Editing a nanobody against a Pseudomonadota transposase

The target, a transposase from Pseudomonadota (possibly a single domain): MPTLEYVRSEIERMRAQIGRQRKEILQLQRAGIGTASAEALLARMQAKVDHLVVQRDEMKKADPPGTRKRVLGGRKW

The starting nanobody, numbered sequentially along its chain: EVQLVESGGGLVKPGGSLRLSCAASGRTISTFILAWFRQAPGKEREFVSAIDWIGITSYADSVKGRFTISRDNAKNSLYLQMNSLRAEDTAVYYCAAVELLSGSPSGNAKFYWGQGTLVTVSS

Here is the predicted structure of the unmutated complex.
């Protein structure tokens, strides 16, 4: 059901969210607010990205990107 | 477009108790971190207590064992039960709601603040 393009875009989106969450954790720390639940959420986001990376790599093996990689100028397409 | 309104402040003698309430409107805050801060005259605003979206609480050392934070997501509200009050607890108490991952491109947590309620602990 999900395409390789979808999985790649989810990885990029989740990595951006991880970056934002790290900055937000620092802001909570500066305010004196406990961060345990925010850090637990961050760990789950990281674990989800790791899973998506494995999924992306398995999909690459099943559908090699090389079928159109030779185009005029030697580019893969 | 979260509005927060505190209530329950007043004058109380040392050793007494008060219960503060904070009502939120505009949006449901069930996924927010909710917190109380306070500011005494001539001092910086300081953290008092927080409760997150799964109910984990934290407290400043100065209030541990005396104050209890709670939330009621059905009423979109936050509470602070203050027991064994001391003169040092005299301050304006502020309700705060903190939204994480709001979609802001800067990655800044969004803080919403109430206008405060005055608590005076005096003989």
């Amino acid at each position: 059901m999900p395409t390789l393009e979808y999985v790649r875009s989810e990885i990029e989106r989740m990595r951006a969210q991880i970056g934002r969450q790290r900055k937000e954790i620092l802001q909570l720390q500066r305010a004196g607010i406990g961060t345990a639940s925010a850090e637990a959420l961050l760990a789950r986001m990281q674990a989800k990205v790791d899973h998506l990376v494995v999924q992306r790599d398995e999909m690459k093996k099943a559908d090699p990107p090389g079928t159109r990689k030779r185009v005029l100028g030697g580019r893969k397409w | 477009e979260v509005q927060l309104v505190e209530s329950g402040g007043g004058l109380v003698k040392p050793g007494g108790s008060l219960r503060l309430s904070c009502a939120a409107s505009g949006r449901t805050i069930s996924t927010f971190i909710l917190a109380w801060f306070r500011q005494a005259p001539g001092k910086e605003r300081e953290f008092v207590s927080a409760i997150d979206w799964i109910g984990i609480t934290s407290y400043a050392d100065s209030v541990k064992g005396r104050f209890t934070i709670s939330r009621d997501n059905a009423k979109n509200s936050l509470y602070l039960q203050m027991n064994s009050l001391r003169a040092e607890d005299t301050a304006v108490y502020y309700c705060a709601a903190v939204e994480l991952l709001s979609g802001s491109p800067s990655g800044n947590a969004k803080f919403y603040w109430g206008q405060g309620t005055l608590v005076t602990v005096s003989s």

Every structure and outcome below reflects a computed prediction of the interface, not a laboratory measurement.

1. Q: Does A109T, in the binder's CDR3, favour binding or disfavour it?

A: It strongly disfavours predicted binding, so the starting design remains the running best. A109 rests against target E24 and hydrogen-bonds through its backbone to target Q27. With threonine, the binder cannot be placed reliably. A branched side chain probably needs more room than this close approach to the helix allows.

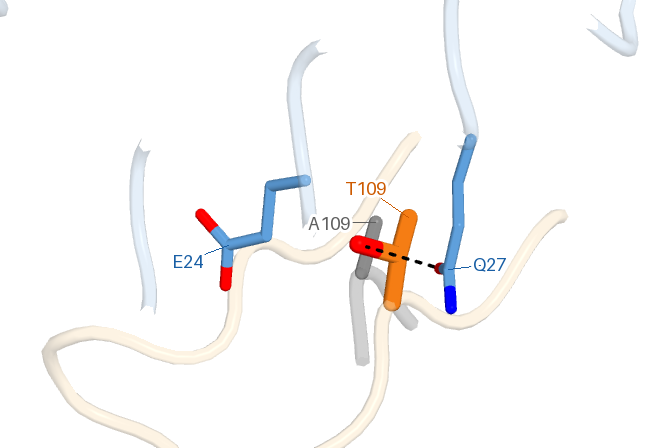
A109T beside target E24 and Q27, with the old side chain gray, the new one orange and target residues blue. Here and below, any dashes link polar atoms that lie close in one sampled model; the discussion ignores those that don't recur across predictions.

2. Q: Does S104Y, in CDR3, improve binding, or is it a liability?

A: It improves predicted binding and is carried forward. S104 only grazes target R20, whereas Y104 forms a backbone hydrogen bond to it. Binder S102 also gains packing and a backbone bond with R20, plus a hydrogen bond to target Q21. Meanwhile, binder L101 stops packing against Q21, and binder N108 loses its bond to target Q27. The tyrosine may work by settling the loop into a better shape.

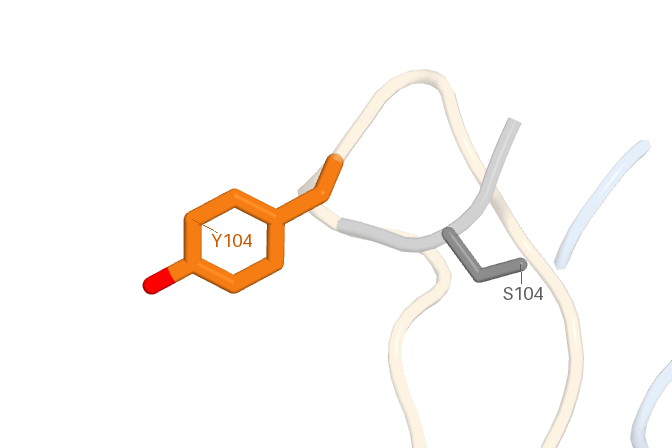
The S104Y site, with no target residue near enough to be drawn.

3. Q: How would you characterise the impact of D52T, in CDR2, on the bound state?

A: The modelled bound state is greatly destabilised, and D52 stays. The aspartate both touches and hydrogen-bonds to target S37, while the variant has no dependable binding arrangement. Threonine can also form hydrogen bonds, but its hydroxyl likely lacks the reach and geometry of the carboxylate.

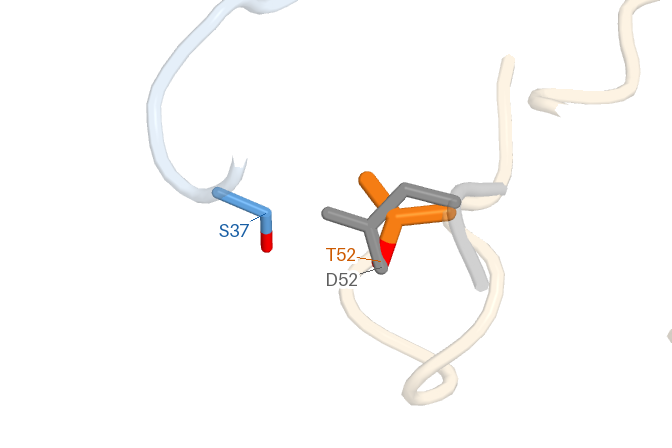
D52T shown with target S37.

4. Q: What does G103D, in CDR3, do to affinity for the target?

A: It sharply reduces predicted affinity and is dropped. G103 brushes target Q17 and R20, and with aspartate no convincing complex emerges. An acid near an arginine might look attractive, so these contacts do not explain the loss.

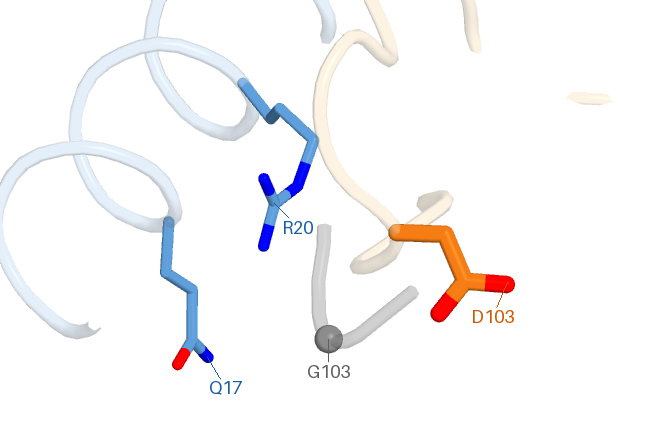
G103D beside target Q17 and R20.

5. Q: Could you tell me whether E99H, in CDR3, improves the binder's affinity?

A: No, predicted affinity drops, and E99 is kept. Its faint contact with target E24 gives way to a histidine with no consistent target contact, and binder S102 loses its hydrogen bond to target Q21. This suggests that E99 helps indirectly, by supporting the loop's shape.

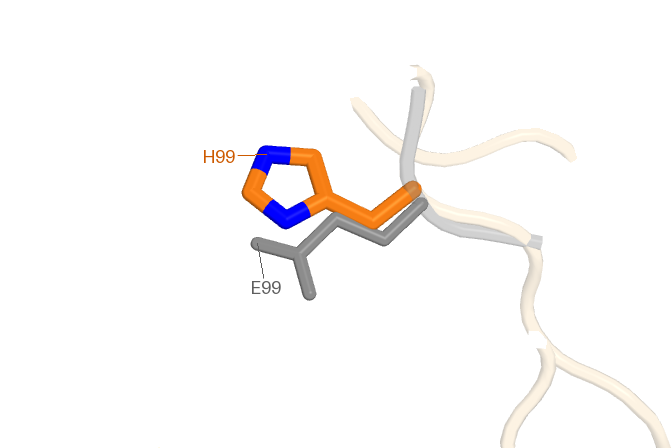
The E99H site, with no target residue within drawing distance.

6. Q: Is binding favoured or disfavoured by L101I, in CDR3?

A: It is heavily disfavoured in the prediction, so the running best stands. L101 hydrogen-bonds through its backbone to target E24, but the isoleucine variant finds no reliable fit. The two side chains are equal in size, but isoleucine branches next to the backbone, which may distort the stretch of loop that meets E24.

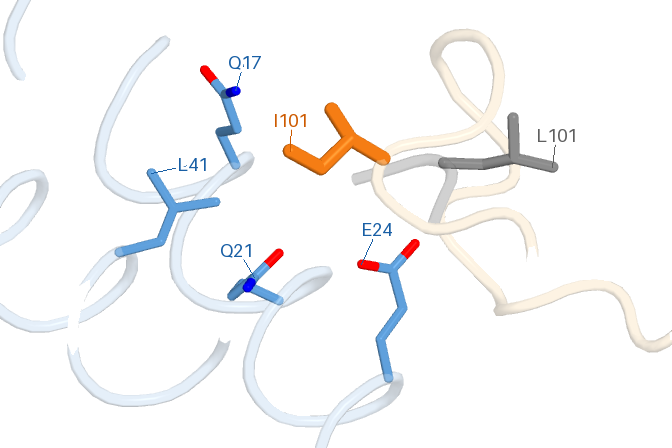
L101I among target Q17, Q21, E24 and L41.

7. Q: Does I54E+L101R, spanning CDR2 and CDR3, improve binding, or is it a liability?

A: It improves computed binding, and both edits join the running best. E54 lies against target S37 as the isoleucine does, and R101 keeps the backbone bond to target E24. Elsewhere, binder S58 gains a hydrogen bond to the backbone of target G34. The new charges might complement target R44 and E24, but no salt bridge is seen, and this variant cannot separate the two edits.

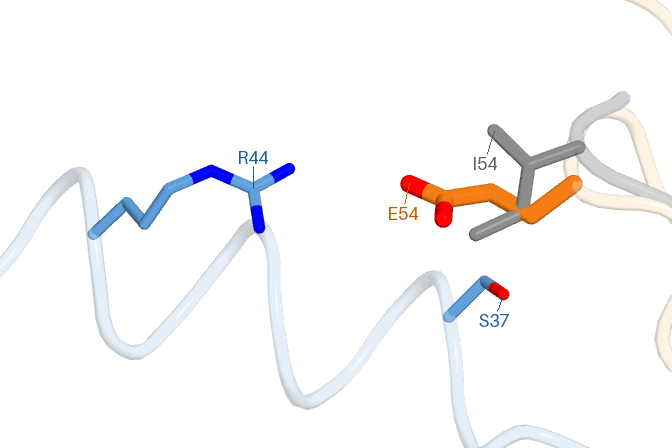
I54E shown with target S37 and R44.

8. Q: How does E54D, in CDR2, affect the bound state?

A: The predicted bound state is destabilised, so E54 remains. Glutamate packs against target S37, while the shorter aspartate hydrogen-bonds to it instead. Since the charge is unchanged, the longer side chain's reach or packing seems to be worth more than the new bond, which must compete with water.

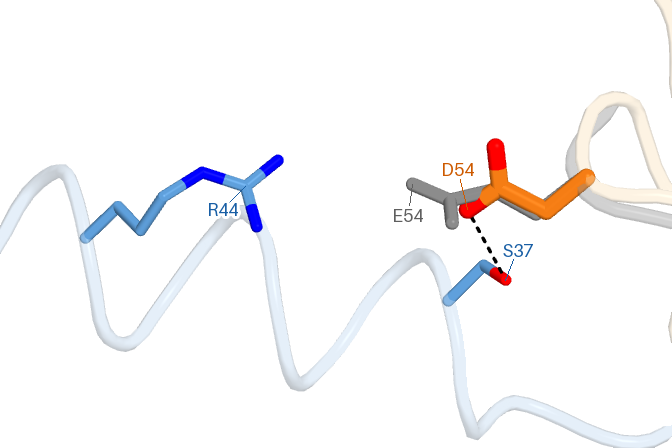
E54D beside target S37 and R44.

9. Q: What does I33A+W53L, in the binder's CDR1 and CDR2, do to affinity?

A: It reduces expected affinity severely, and neither edit is kept. Binder I33 sits against target L28, and binder W53 covers target S37 and A38. With both made smaller, the binder has no trustworthy placement. Lost hydrophobic packing is a likely cause, though the share of each edit is unknown.

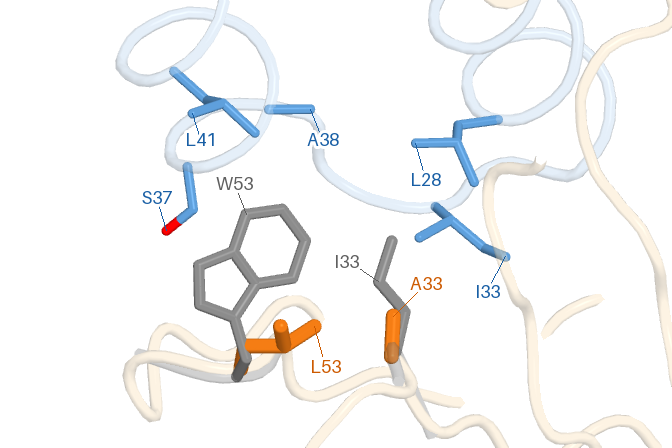
I33A+W53L with target L28, I33, S37, A38 and L41.

10. Q: Does G103T, in CDR3, improve this binder's affinity for the target?

A: No, predicted affinity is about steady, and the running best keeps glycine. Like G103, T103 only skims target Q17 and R20. The position evidently tolerates a side chain, so the result with aspartate in variant 4 is unlikely to reflect a strict need for glycine.

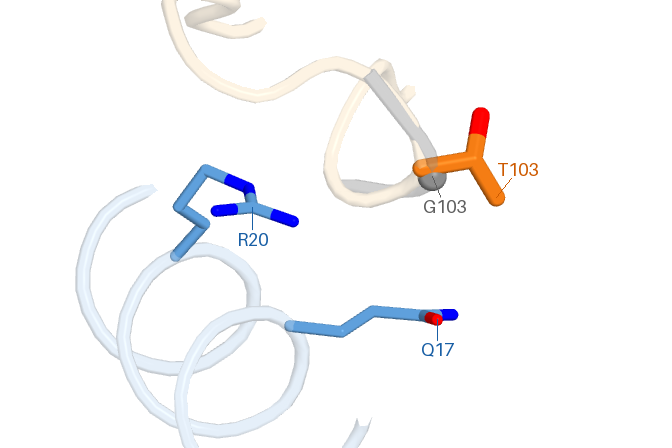
G103T next to target Q17 and R20.

11. Q: Does R101N+G103D, both in CDR3, favour binding or disfavour it?

A: It disfavours modelled binding and is set aside. N101 keeps the backbone bond to target E24 and adds a hydrogen bond to target Q21. However, D103 loses the light contact with target Q17 and R20, and binder S102 loses its packing and backbone bond with R20 and its bond to Q21. The disturbance around S102 plausibly outweighs the gain. Variant 4 casts suspicion on D103, but losing the arginine may also matter.

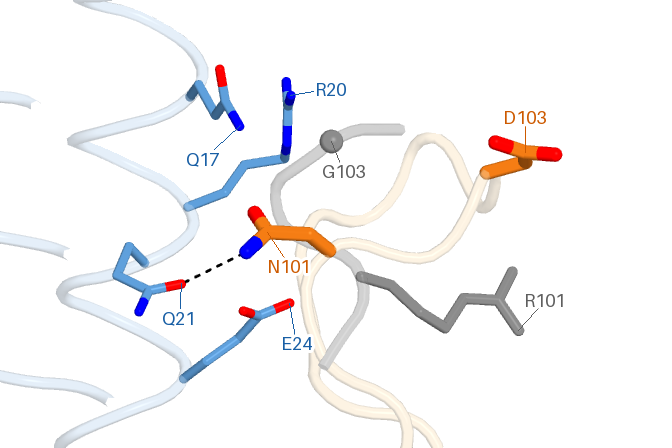
R101N+G103D with target Q17, R20, Q21 and E24.

12. Q: Is G107Y+A109H, in CDR3, an improvement or a liability?

A: It is a major liability for predicted binding, and both edits are discarded. G107 lightly touches target R20 and E24. In the running best, A109 nestles against E24 and makes backbone bonds to both E24 and target Q27. With two rings in their place, no credible complex is found, perhaps because the loop can no longer lie close to the helix.

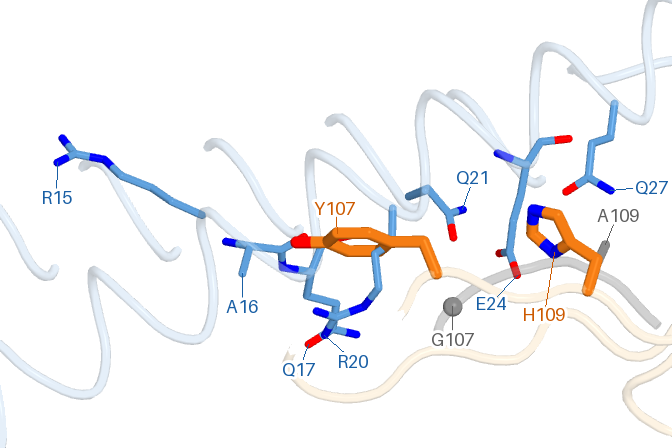
G107Y+A109H with target residues including R20, Q21, E24 and Q27.

13. Q: How would you describe the effect of A109R, in CDR3, on the bound state?

A: The computed bound state is badly destabilised, and A109 stays. Arginine could in principle pair with target E24, yet alanine's packing there and its backbone bonds to E24 and target Q27 give way to an uncertain placement. Together with the threonine and histidine variants, this suggests that small size matters more here than charge.

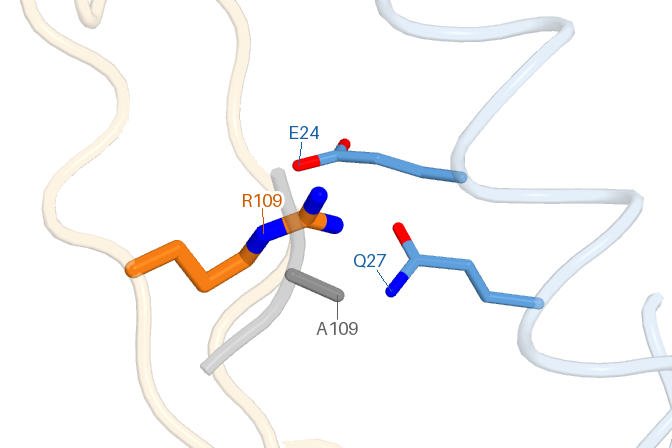
A109R beside target E24 and Q27.

14. Q: What does S58N, in CDR2, do to affinity for the target?

A: It raises predicted affinity and enters the running best. S58 hydrogen-bonds to the backbone of target G34, while N58 reaches the backbones of both G34 and target G32. Glycines leave the main chain of this loop accessible, and a longer amide that can both donate and accept hydrogen bonds appears well suited to it.

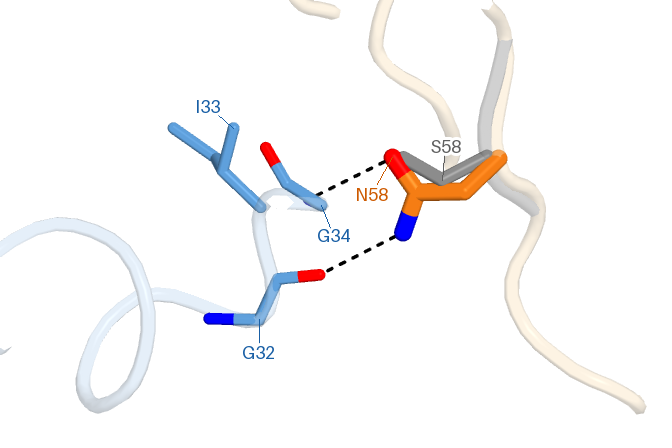
S58N alongside target G32, I33 and G34.

15. Q: Can you say whether L100H+G103L, in CDR3, improves affinity?

A: No, modelled affinity drops, and the running best is unchanged. L100 packs against target E24 and L28, and H100 trades this for a hydrogen bond to E24. L103 makes firmer contact with target Q17 than glycine does, but binder A109 loses its backbone bond to E24. The new contacts apparently fail to repay these losses, although neither edit is tested alone.

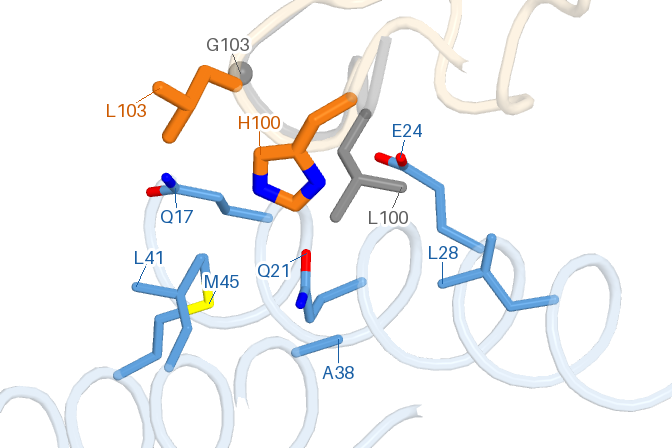
L100H+G103L with target residues including Q17, Q21, E24 and L28.

16. Q: Does G107S, in CDR3, favour binding or disfavour it?

A: Neither, it seems: predicted binding is about the same, and G107 is retained. Serine, like glycine, makes only glancing contact with target R20 and E24. There appears to be room for a small side chain, but little for its hydroxyl to gain.

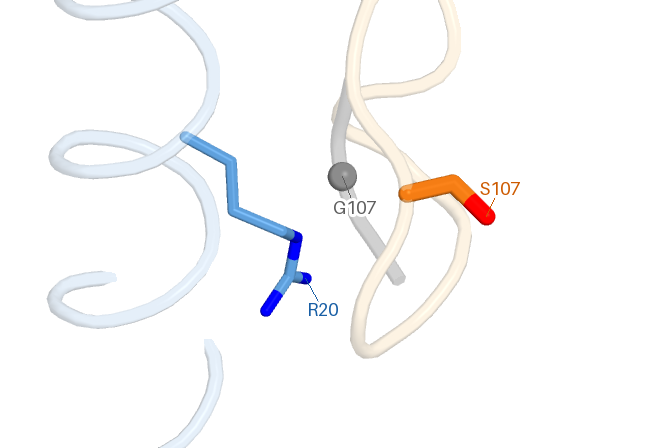
G107S near target R20.

17. Q: Does N58S+R101L, spanning CDR2 and CDR3, improve binding, or is it a liability?

A: It is a serious liability for predicted binding, so N58 and R101 stay. S58 still bonds to the backbone of target G34 but not to that of target G32, while L101 keeps its own backbone bond to target E24. The fall is larger than the gain from S58N in variant 14, hinting that arginine contributes too. Attraction to E24 is one possibility, though the contacts do not establish it.

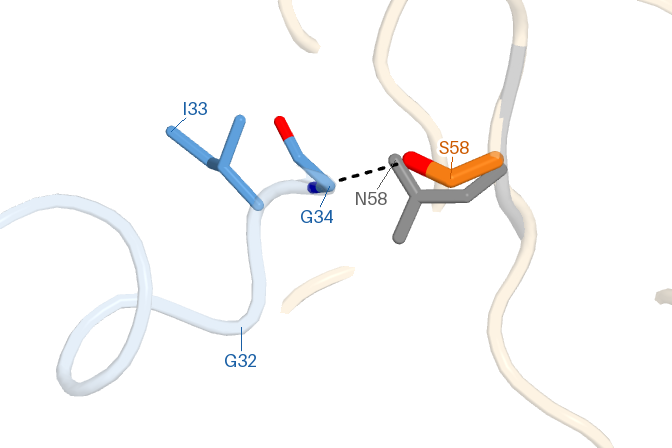
N58S alongside target G32, I33 and G34.

The best design overall is variant 14, which carries I54E+S58N+L101R+S104Y. It is predicted to bind far better than the starting nanobody, and its interface is modelled with confidence.

Its sequence is: EVQLVESGGGLVKPGGSLRLSCAASGRTISTFILAWFRQAPGKEREFVSAIDWEGITNYADSVKGRFTISRDNAKNSLYLQMNSLRAEDTAVYYCAAVELRSGYPSGNAKFYWGQGTLVTVSS

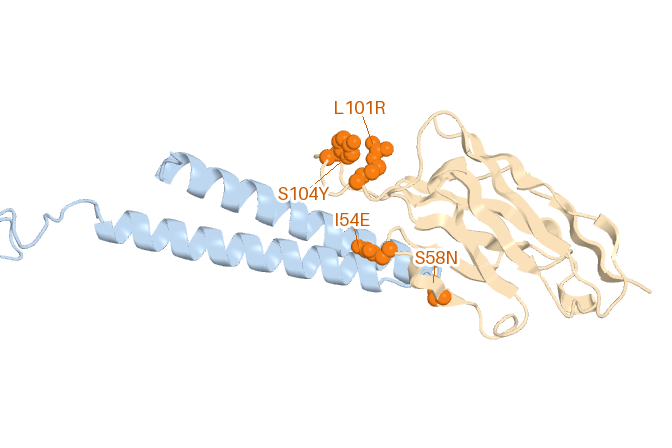
The whole final complex, with the target pale blue, the binder pale orange and the side chains that differ from the start as orange spheres.

The predictions favour a binder that lays its CDR3 backbone closely along the target helix bearing R20, Q21, E24 and Q27. Binder R101, S102, Y104 and A109 all bond to this stretch through their main chain, and the small polar side chain of S102 reaches target Q21. The preferred loop has alanine at 109, tyrosine at 104, glutamate at 99 and probably arginine at 101. Glycine suffices at 103 and 107, which also tolerate threonine and serine respectively.

Beside this lies hydrophobic packing: binder I33 and L100 meet target L28, binder W53 covers target S37 and A38, and binder F47, A50 and F111, all three untested, gather around target I33. For the neighbouring polar contacts, the predictions favour aspartate at binder position 52 and glutamate at 54 against target S37, and asparagine at 58 for the backbone of target G32 and G34.

The predictions argue against enlarging binder A109, placing isoleucine at 101, threonine at 52 or aspartate at 103, and shrinking binder I33 and W53 together. They also disfavour gaining a hydrogen bond at the expense of packing at 54 or 100, or of the contacts made by binder S102.